The target is a zinc-finger-containing protein from Pectobacteriaceae, with this sequence: MICPYCNCSASLVKGCEIYPHRAELAEQFYWICPQCKAYSGCHKGQGRPLGTLANEELRQLRRKVHWLFDPTWKNAGIQREDGYVWLARKLNIPLHRCHIGLFDVELCQRAIKVLQSNKIPLNN

The starting design is a helical minibinder of 85 residues: SSAKKRVLKLIRKIIELAISYIQKNKSNIDEIFDLVFFLRDELDENGIEIKGLKELYEIVINIDSGDKKVQLSKARKLRSKVDSQ

Predicted structure:
Amino acid sequence: MICPYCNCSASLVKGCEIYPHRAELAEQFYWICPQCKAYSGCHKGQGRPLGTLANEELRQLRRKVHWLFDPTWKNAGIQREDGYVWLARKLNIPLHRCHIGLFDVELCQRAIKVLQSNKIPLNN
Amino acid sequence: SSAKKRVLKLIRKIIELAISYIQKNKSNIDEIFDLVFFLRDELDENGIEIKGLKELYEIVINIDSGDKKVQLSKARKLRSKVDSQ
Repeated sequence: MICPYCNCSASLVKGCEIYPHRAELAEQFYWICPQCKAYSGCHKGQGRPLGTLANEELRQLRRKVHWLFDPTWKNAGIQREDGYVWLARKLNIPLHRCHIGLFDVELCQRAIKVLQSNKIPLNN
Repeated sequence: SSAKKRVLKLIRKIIELAISYIQKNKSNIDEIFDLVFFLRDELDENGIEIKGLKELYEIVINIDSGDKKVQLSKARKLRSKVDSQ
């Protein structure tokens, strides 16, 4: 994995190196840039990244997208995966690119607008 | 169940970190976010329903906005609701 900010190889580390005082996160895996410290978490118990490395700005934007997105599909009574189908359509991107961990700054900003302005139609 | 108890403890800890953040006691907002991601995985894995998850998400999404007194009141009320489960 290559850091998009420094163009160096990222390192796979455990959460105790990022959050030394959080036992719940200590054994979680993270990819981190040794130069600028941009990082991304991994799937539970795995070294597979949830997304691309993110600096503080991008992490804040992705966090806002997550917080707007989760209620949107939960309130519609659908699964998260179907929520991503809806979001991909609204953003006019392929579904395989519609994962918040892959969003850049611009796409996060577009997603925030979509999620604040729209609701997924309810299915009965 | 032991999974429900573990999840409730995690939610309780997230609430305490949010309270510390609102009070500017230098909690790391990225840490709160990563704990919420960990919580999401635990909920999905175990199929657990917890009362107050909507309130938790609302507190975190508005953590840097809104009136500090209002946000603290919401967080403390949610803490009591979680503690009663």

The site on the target spans helices, strands and loops. It includes basic residues (R22, K44, R59, R63, R80), acidic ones (E24, E56, D70), a group of tyrosines (Y19, Y30, Y39) and a nonpolar patch (W67, L68, P71). The binder meets it mainly with helices 2 and 3.

All structures and binding outcomes here are computed predictions, not measurements. Each trial makes changes to the binder, starting from the best design so far, called the baseline.

If the starting design acquires D to E at position 30, F to Y at position 38 and V to L at position 60, which way does binding move?

Sharply upward, the prediction says. On binder helix 2, E30 keeps the salt bridges to target R59 and R63 and adds a hydrogen bond to target Y39, plausibly through its longer reach. Where F38 meets only target Q28, Y38 also lies against E24 and L25. On helix 3, L60 rests on target W67, as the valine does. No single change can take the credit, and all three enter the baseline.

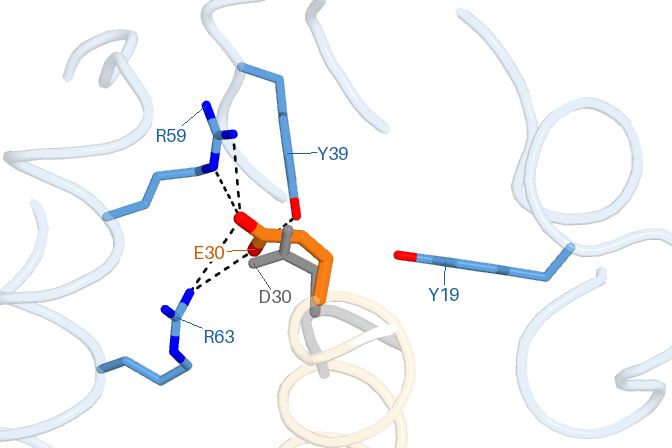
D to E at position 30 beside target Y19, Y39, R59 and R63, with the old side chain gray, the new one orange and target residues blue. Only one of the repeated predictions is pictured each time, with dashes for its possible hydrogen bonds; the text counts only contacts that most of the models share.

What happens to binding with S to K at position 20, F to Y at position 33 and D to Q at position 41?

It is predicted to improve. On helix 2, Y33 keeps an aromatic ring against target R63 and W67 while trading H66 for Q60. Binder Q41 brushes target Q28, C42, K44 and L50, where the aspartate has no lasting partner. Position 20, on helix 1, has no regular contact either way. The contributions cannot be separated, and all three changes are carried forward.

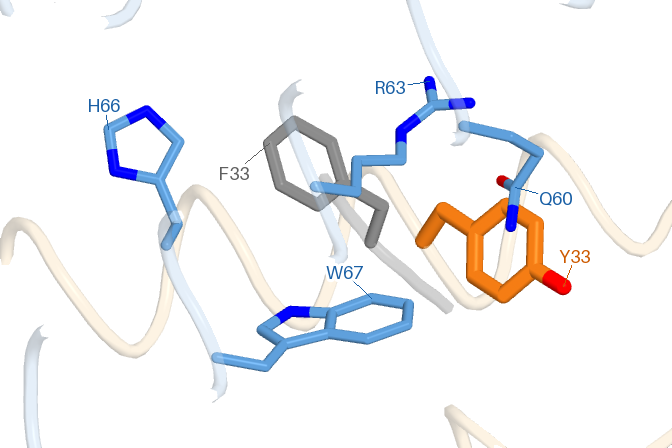
F to Y at position 33, with target Q60, R63, H66 and W67.

Do L to M at position 35, V to I at position 36 and Y to N at position 38 help or hurt?

They hurt predicted binding badly, and the baseline stays. These helix 2 positions normally cover target E24, L25, Q28 and W67. The variant cannot be placed reliably, so its contacts are unknown. Replacing a broad ring with a small polar asparagine may cost packing, though the other changes could matter too.

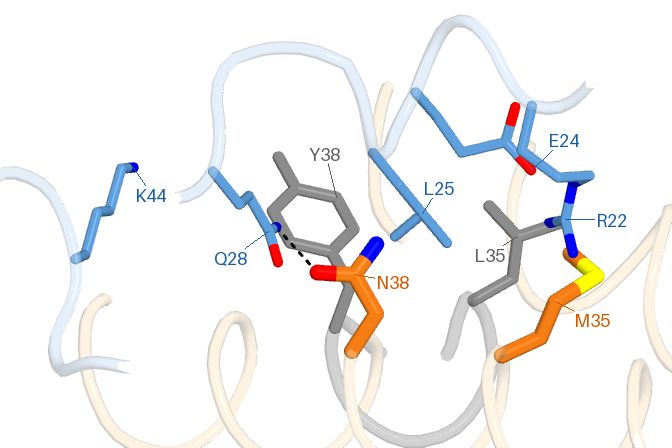
Y to N at position 38 and L to M at position 35, with target E24, L25 and Q28.

With E to V at position 30, Y to E at position 57 and L to F at position 60, is the binder stronger or weaker?

Much weaker, as modelled, so the changes are dropped. Binder V30 touches target R59 but loses the glutamate's salt bridges and hydrogen bonds. On helix 3, E57 pairs with target K74 in place of the tyrosine's packing against W67 and P71, while F60 still meets target W67. The new charge pair apparently cannot repay the losses.

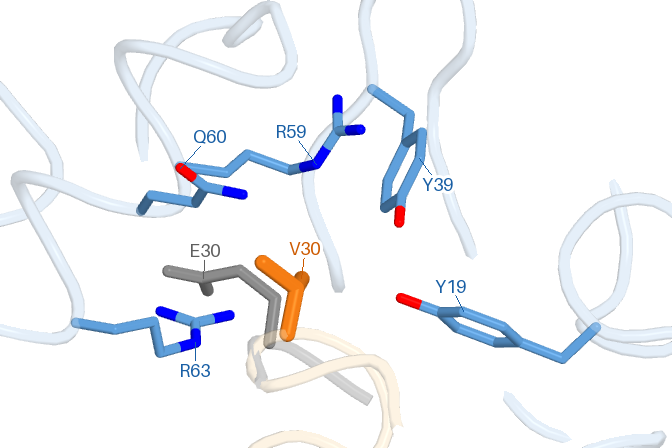
E to V at position 30, with target Y19, Y39, R59 and R63.

Suppose the baseline takes E to D at position 30, R to S at position 40 and I to L at position 61: where does binding go?

A long way down in the prediction, and the baseline holds. The shorter D30 still pairs with target R59 and R63 but loses the hydrogen bond to Y39. On helix 2, R40 hydrogen-bonds to target H66 and forms a salt bridge with D70, whereas serine only grazes them. On helix 3, L61 keeps target W67 and L68 but loses K64. Reduced reach may be the shared problem.

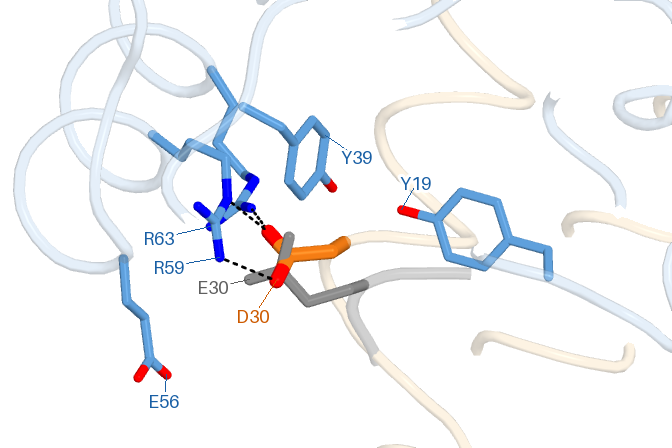
E to D at position 30, with target Y39, R59 and R63.

What comes of L to F at position 35, Y to D at position 38 and I to L at position 61?

Computed binding gets far weaker, and nothing is kept. No trustworthy bound arrangement emerges. In the baseline, binder L35 and Y38 both lie against target E24 and L25, so an aspartate might repel E24 and a phenylalanine might crowd the patch.

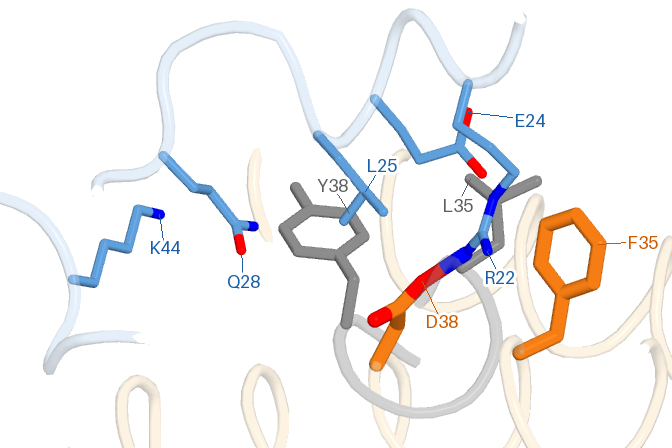
Y to D at position 38 and L to F at position 35, with target E24, L25 and Q28.

Is binding helped or hurt by E to K at position 30, D to S at position 34 and Q to L at position 41?

Severely hurt, by prediction, leaving the baseline as it is. Binder E30 and its helix 2 neighbour D34 both pair with target R63 and hydrogen-bond to Y19 and Y39. The variant's placement is uncertain, but removing both acids and putting a lysine near the target's arginines probably spoils the charge match.

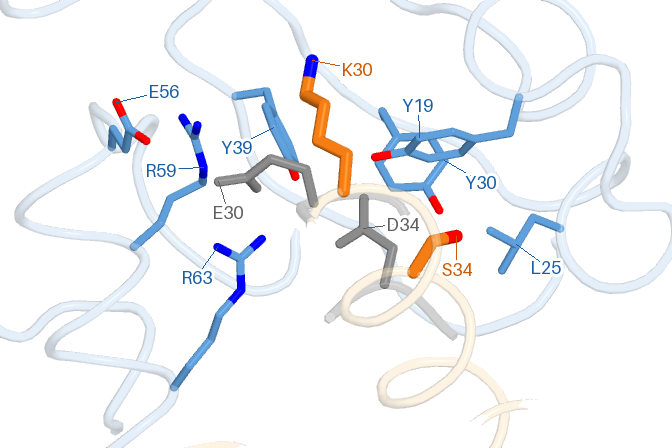
E to K at position 30 and D to S at position 34, with target Y19, Y39, R59 and R63.

Would D to Q at position 64 make a stronger or weaker binder?

Neither; predicted binding is comparable. This binder loop position makes no sustained contact with the target as either residue, which may be why losing the charge matters little. The baseline keeps D64.

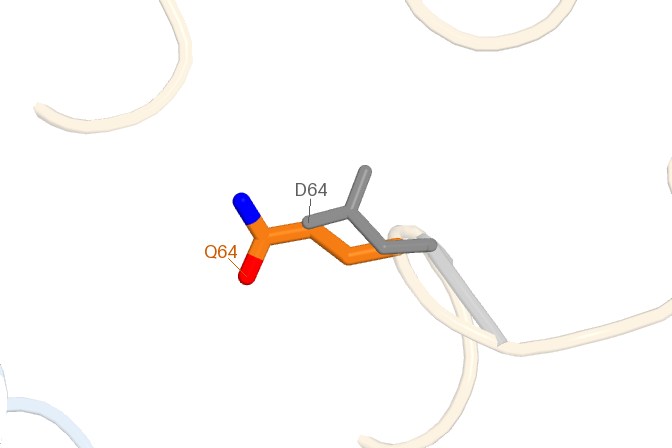
D to Q at binder position 64, with no target residue near enough to draw.

If the baseline acquires L to Y at position 60, in which direction does binding move?

Steeply downward, as computed, so L60 stays. Both side chains rest on target W67. Elsewhere, binder E30 loses its backbone hydrogen bond with target Y19, while binder L35 and R40 gain packing against target R22 and D70, respectively. The contacts do not clearly explain so large a drop; the bulkier, more polar ring may alter how the helices sit.

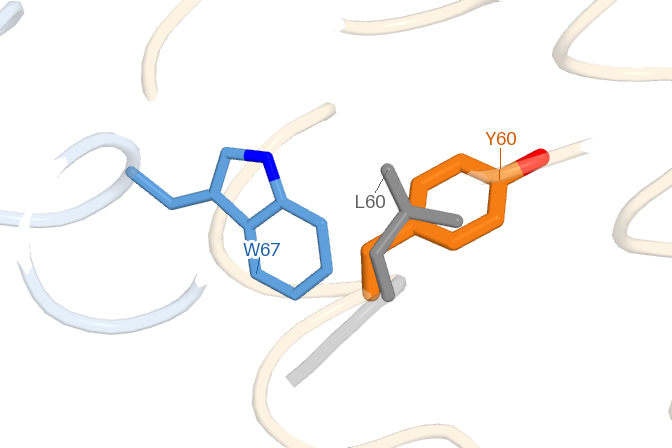
L to Y at position 60, with target W67.

What happens if we go with L to H at position 10, K to Y at position 13 and N to Q at position 28?

Binding is expected to weaken greatly, and the changes are set aside. On helix 1 of the baseline, K13 forms a salt bridge with target E24, which L10 just reaches. Binder N28, in a loop, skims target Y19. Losing the salt bridge is a plausible cost, but the variant yields no dependable complex to inspect.

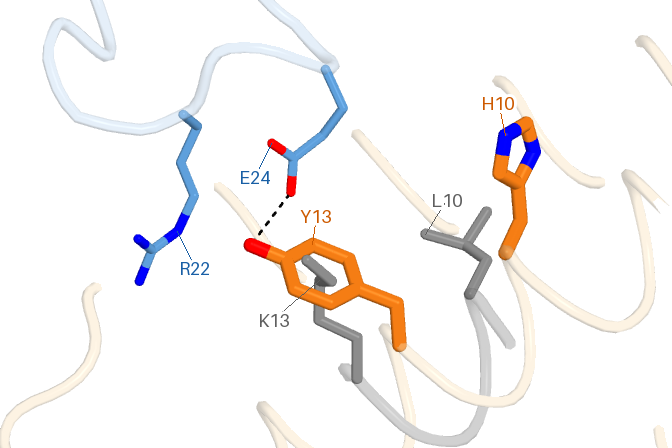
K to Y at position 13 and L to H at position 10, with target R22 and E24.

Does F to D at position 37 help or hurt?

It helps predicted binding, and D37 joins the baseline. On helix 2, the phenylalanine leans on target L50, whereas the aspartate forms a salt bridge with target R63. Binder Y38 gains packing against target K44 and binder Q41 hydrogen-bonds to that lysine's backbone, although binder E30 loses its backbone bond with target Y19. Made alone, this change earns the credit, probably because another acid suits this basic region.

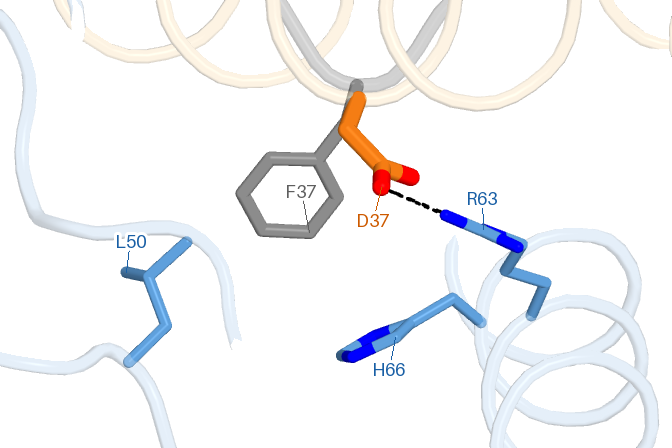
F to D at position 37, with target L50, R63 and H66.

With R to K at position 76, would you call the binder stronger or weaker?

Neither; the two are modelled as about equal, and R76 stays. The change preserves a positive charge on binder helix 4, where neither residue engages the target consistently.

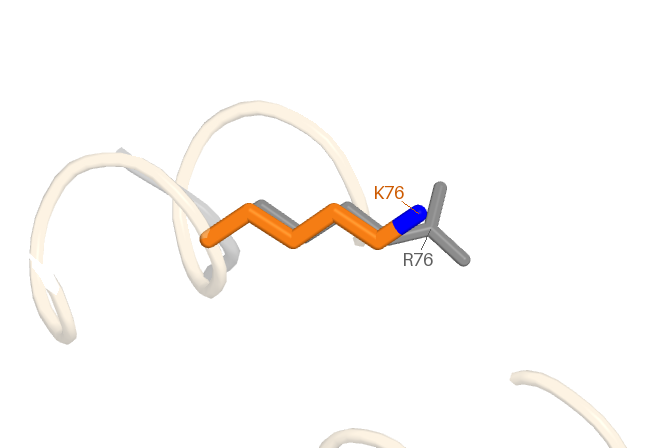
R to K at binder position 76, with no target residue within drawing range.

Suppose the baseline takes V to I at position 82: which way does binding go?

Probably nowhere; the prediction stays roughly flat. This helix 4 side chain grows slightly but still has no settled partner on the target. The baseline retains V82.

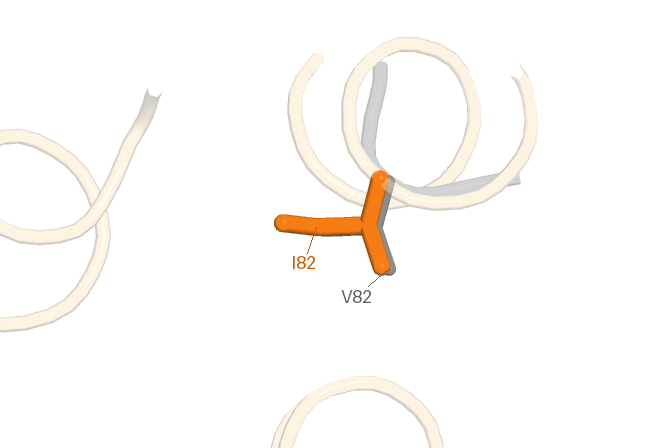
V to I at binder position 82, with no target residue close enough to show.

What becomes of binding with D to R at position 34, D to Y at position 37 and Y to S at position 38?

It falls heavily in the prediction, so the baseline stands. The changes remove two acids that pair with target R63, along with the ring covering target E24, L25, Q28 and K44. How the variant would sit is unresolved, but repulsion between binder R34 and target R63 could compound those losses.

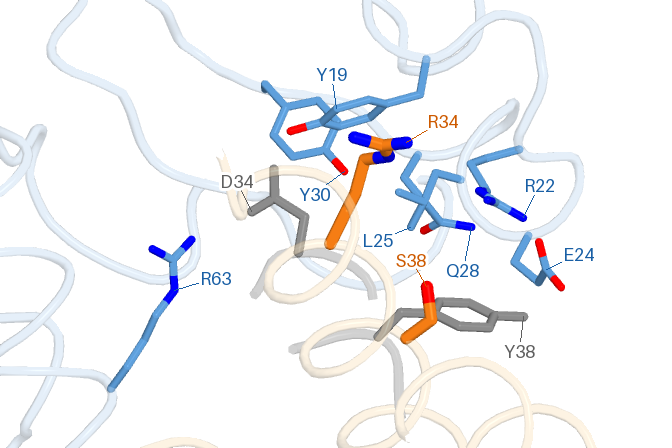
D to R at position 34 and Y to S at position 38, with target Y19, E24, L25, Q28 and R63.

Do E to D at position 30, E to D at position 31 and L to A at position 60 hurt or help?

They are predicted to hurt a great deal, and none is adopted. Both shortened acids on helix 2 keep their salt bridges, but D30 loses the hydrogen bond to target Y39 and D31 loses packing against target R22. Binder A60 still touches target W67, with less nonpolar surface to offer. Preserving charge alone seems insufficient.

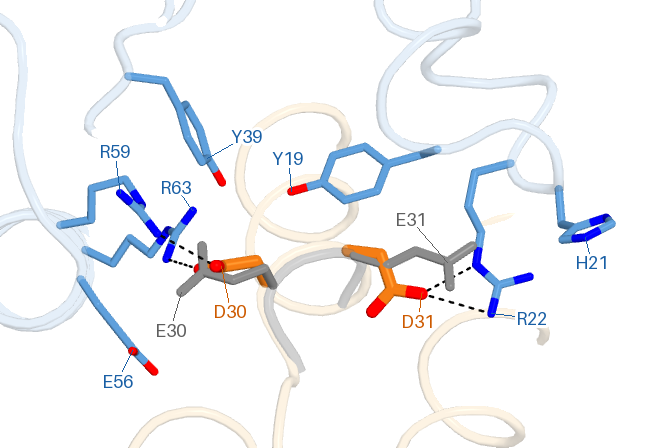
E to D at positions 30 and 31, with target Y19, R22, Y39, R59 and R63.

Would R to Y at position 40, E to I at position 42 and I to R at position 61 give a stronger or weaker binder?

A far weaker one, as computed, and the baseline is unchanged. Binder Y40 stays against target H66 but loses the hydrogen bond to it and the salt bridge to D70. On helix 2, I42 gives up the salt bridge with target K44, and on helix 3, R61 leaves target K64, W67 and L68. The binder also shifts, separating its E30 from target Y39 and R59, so these positions may together help hold it in place.

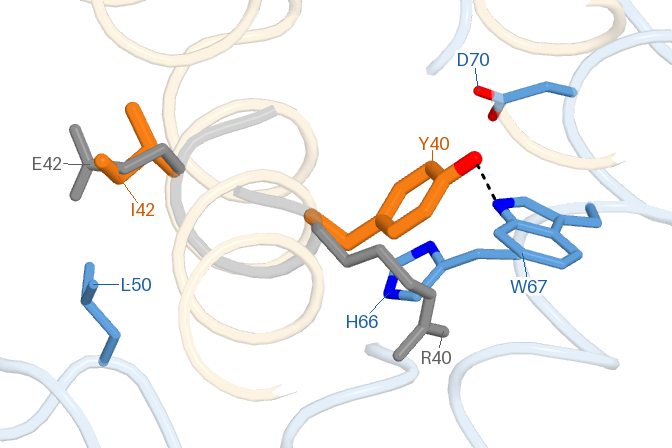
R to Y at position 40 and E to I at position 42, with target L50, H66, W67 and D70.

The best design overall is the baseline reached with F to D at position 37, which also carries K20, E30, Y33, Y38, Q41 and L60. It has a confidently modelled interface and is predicted to bind far better than the start.

Its sequence is: SSAKKRVLKLIRKIIELAIKYIQKNKSNIEEIYDLVDYLRQELDENGIEIKGLKELYEILINIDSGDKKVQLSKARKLRSKVDSQ

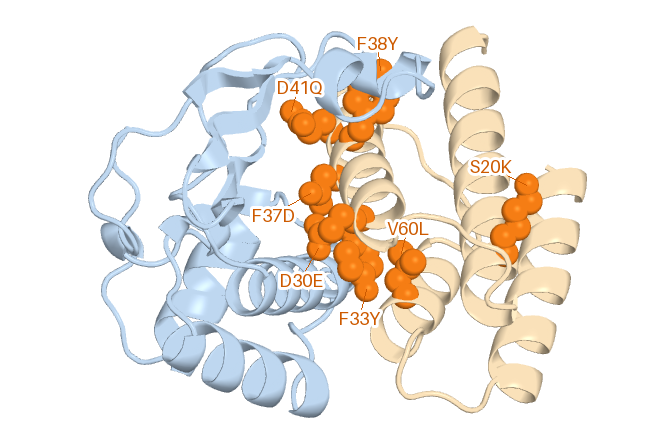
The whole final complex, with the target pale blue, the binder pale orange and side chains that differ from the start as orange spheres.

What does this target want from a binder?

The predictions favor an acidic stretch on binder helix 2, with E30, E31, D34 and D37 facing the target's R22, R59, R63 and nearby tyrosines. Glutamate at position 30 reaches target Y39 where aspartate does not. Alongside these, the favored design has aromatic Y33 and Y38 and nonpolar L35 for packing, R40 for target H66 and D70, Q41 and E42 for target K44, and K13 for target E24. On helix 3, binder Y57, L60 and I61 cover the patch around target W67.

The predictions disfavor tyrosine at binder position 60, and combinations that remove or reverse the central acids, put a small polar residue at position 38, or strip the contacts of positions 40 and 61. Only the gain from D37 and the loss from Y60 are isolated by single changes; the other preferences are inferred from groups. The mild changes at positions 64, 76 and 82, away from the interface, leave predicted binding about where it is.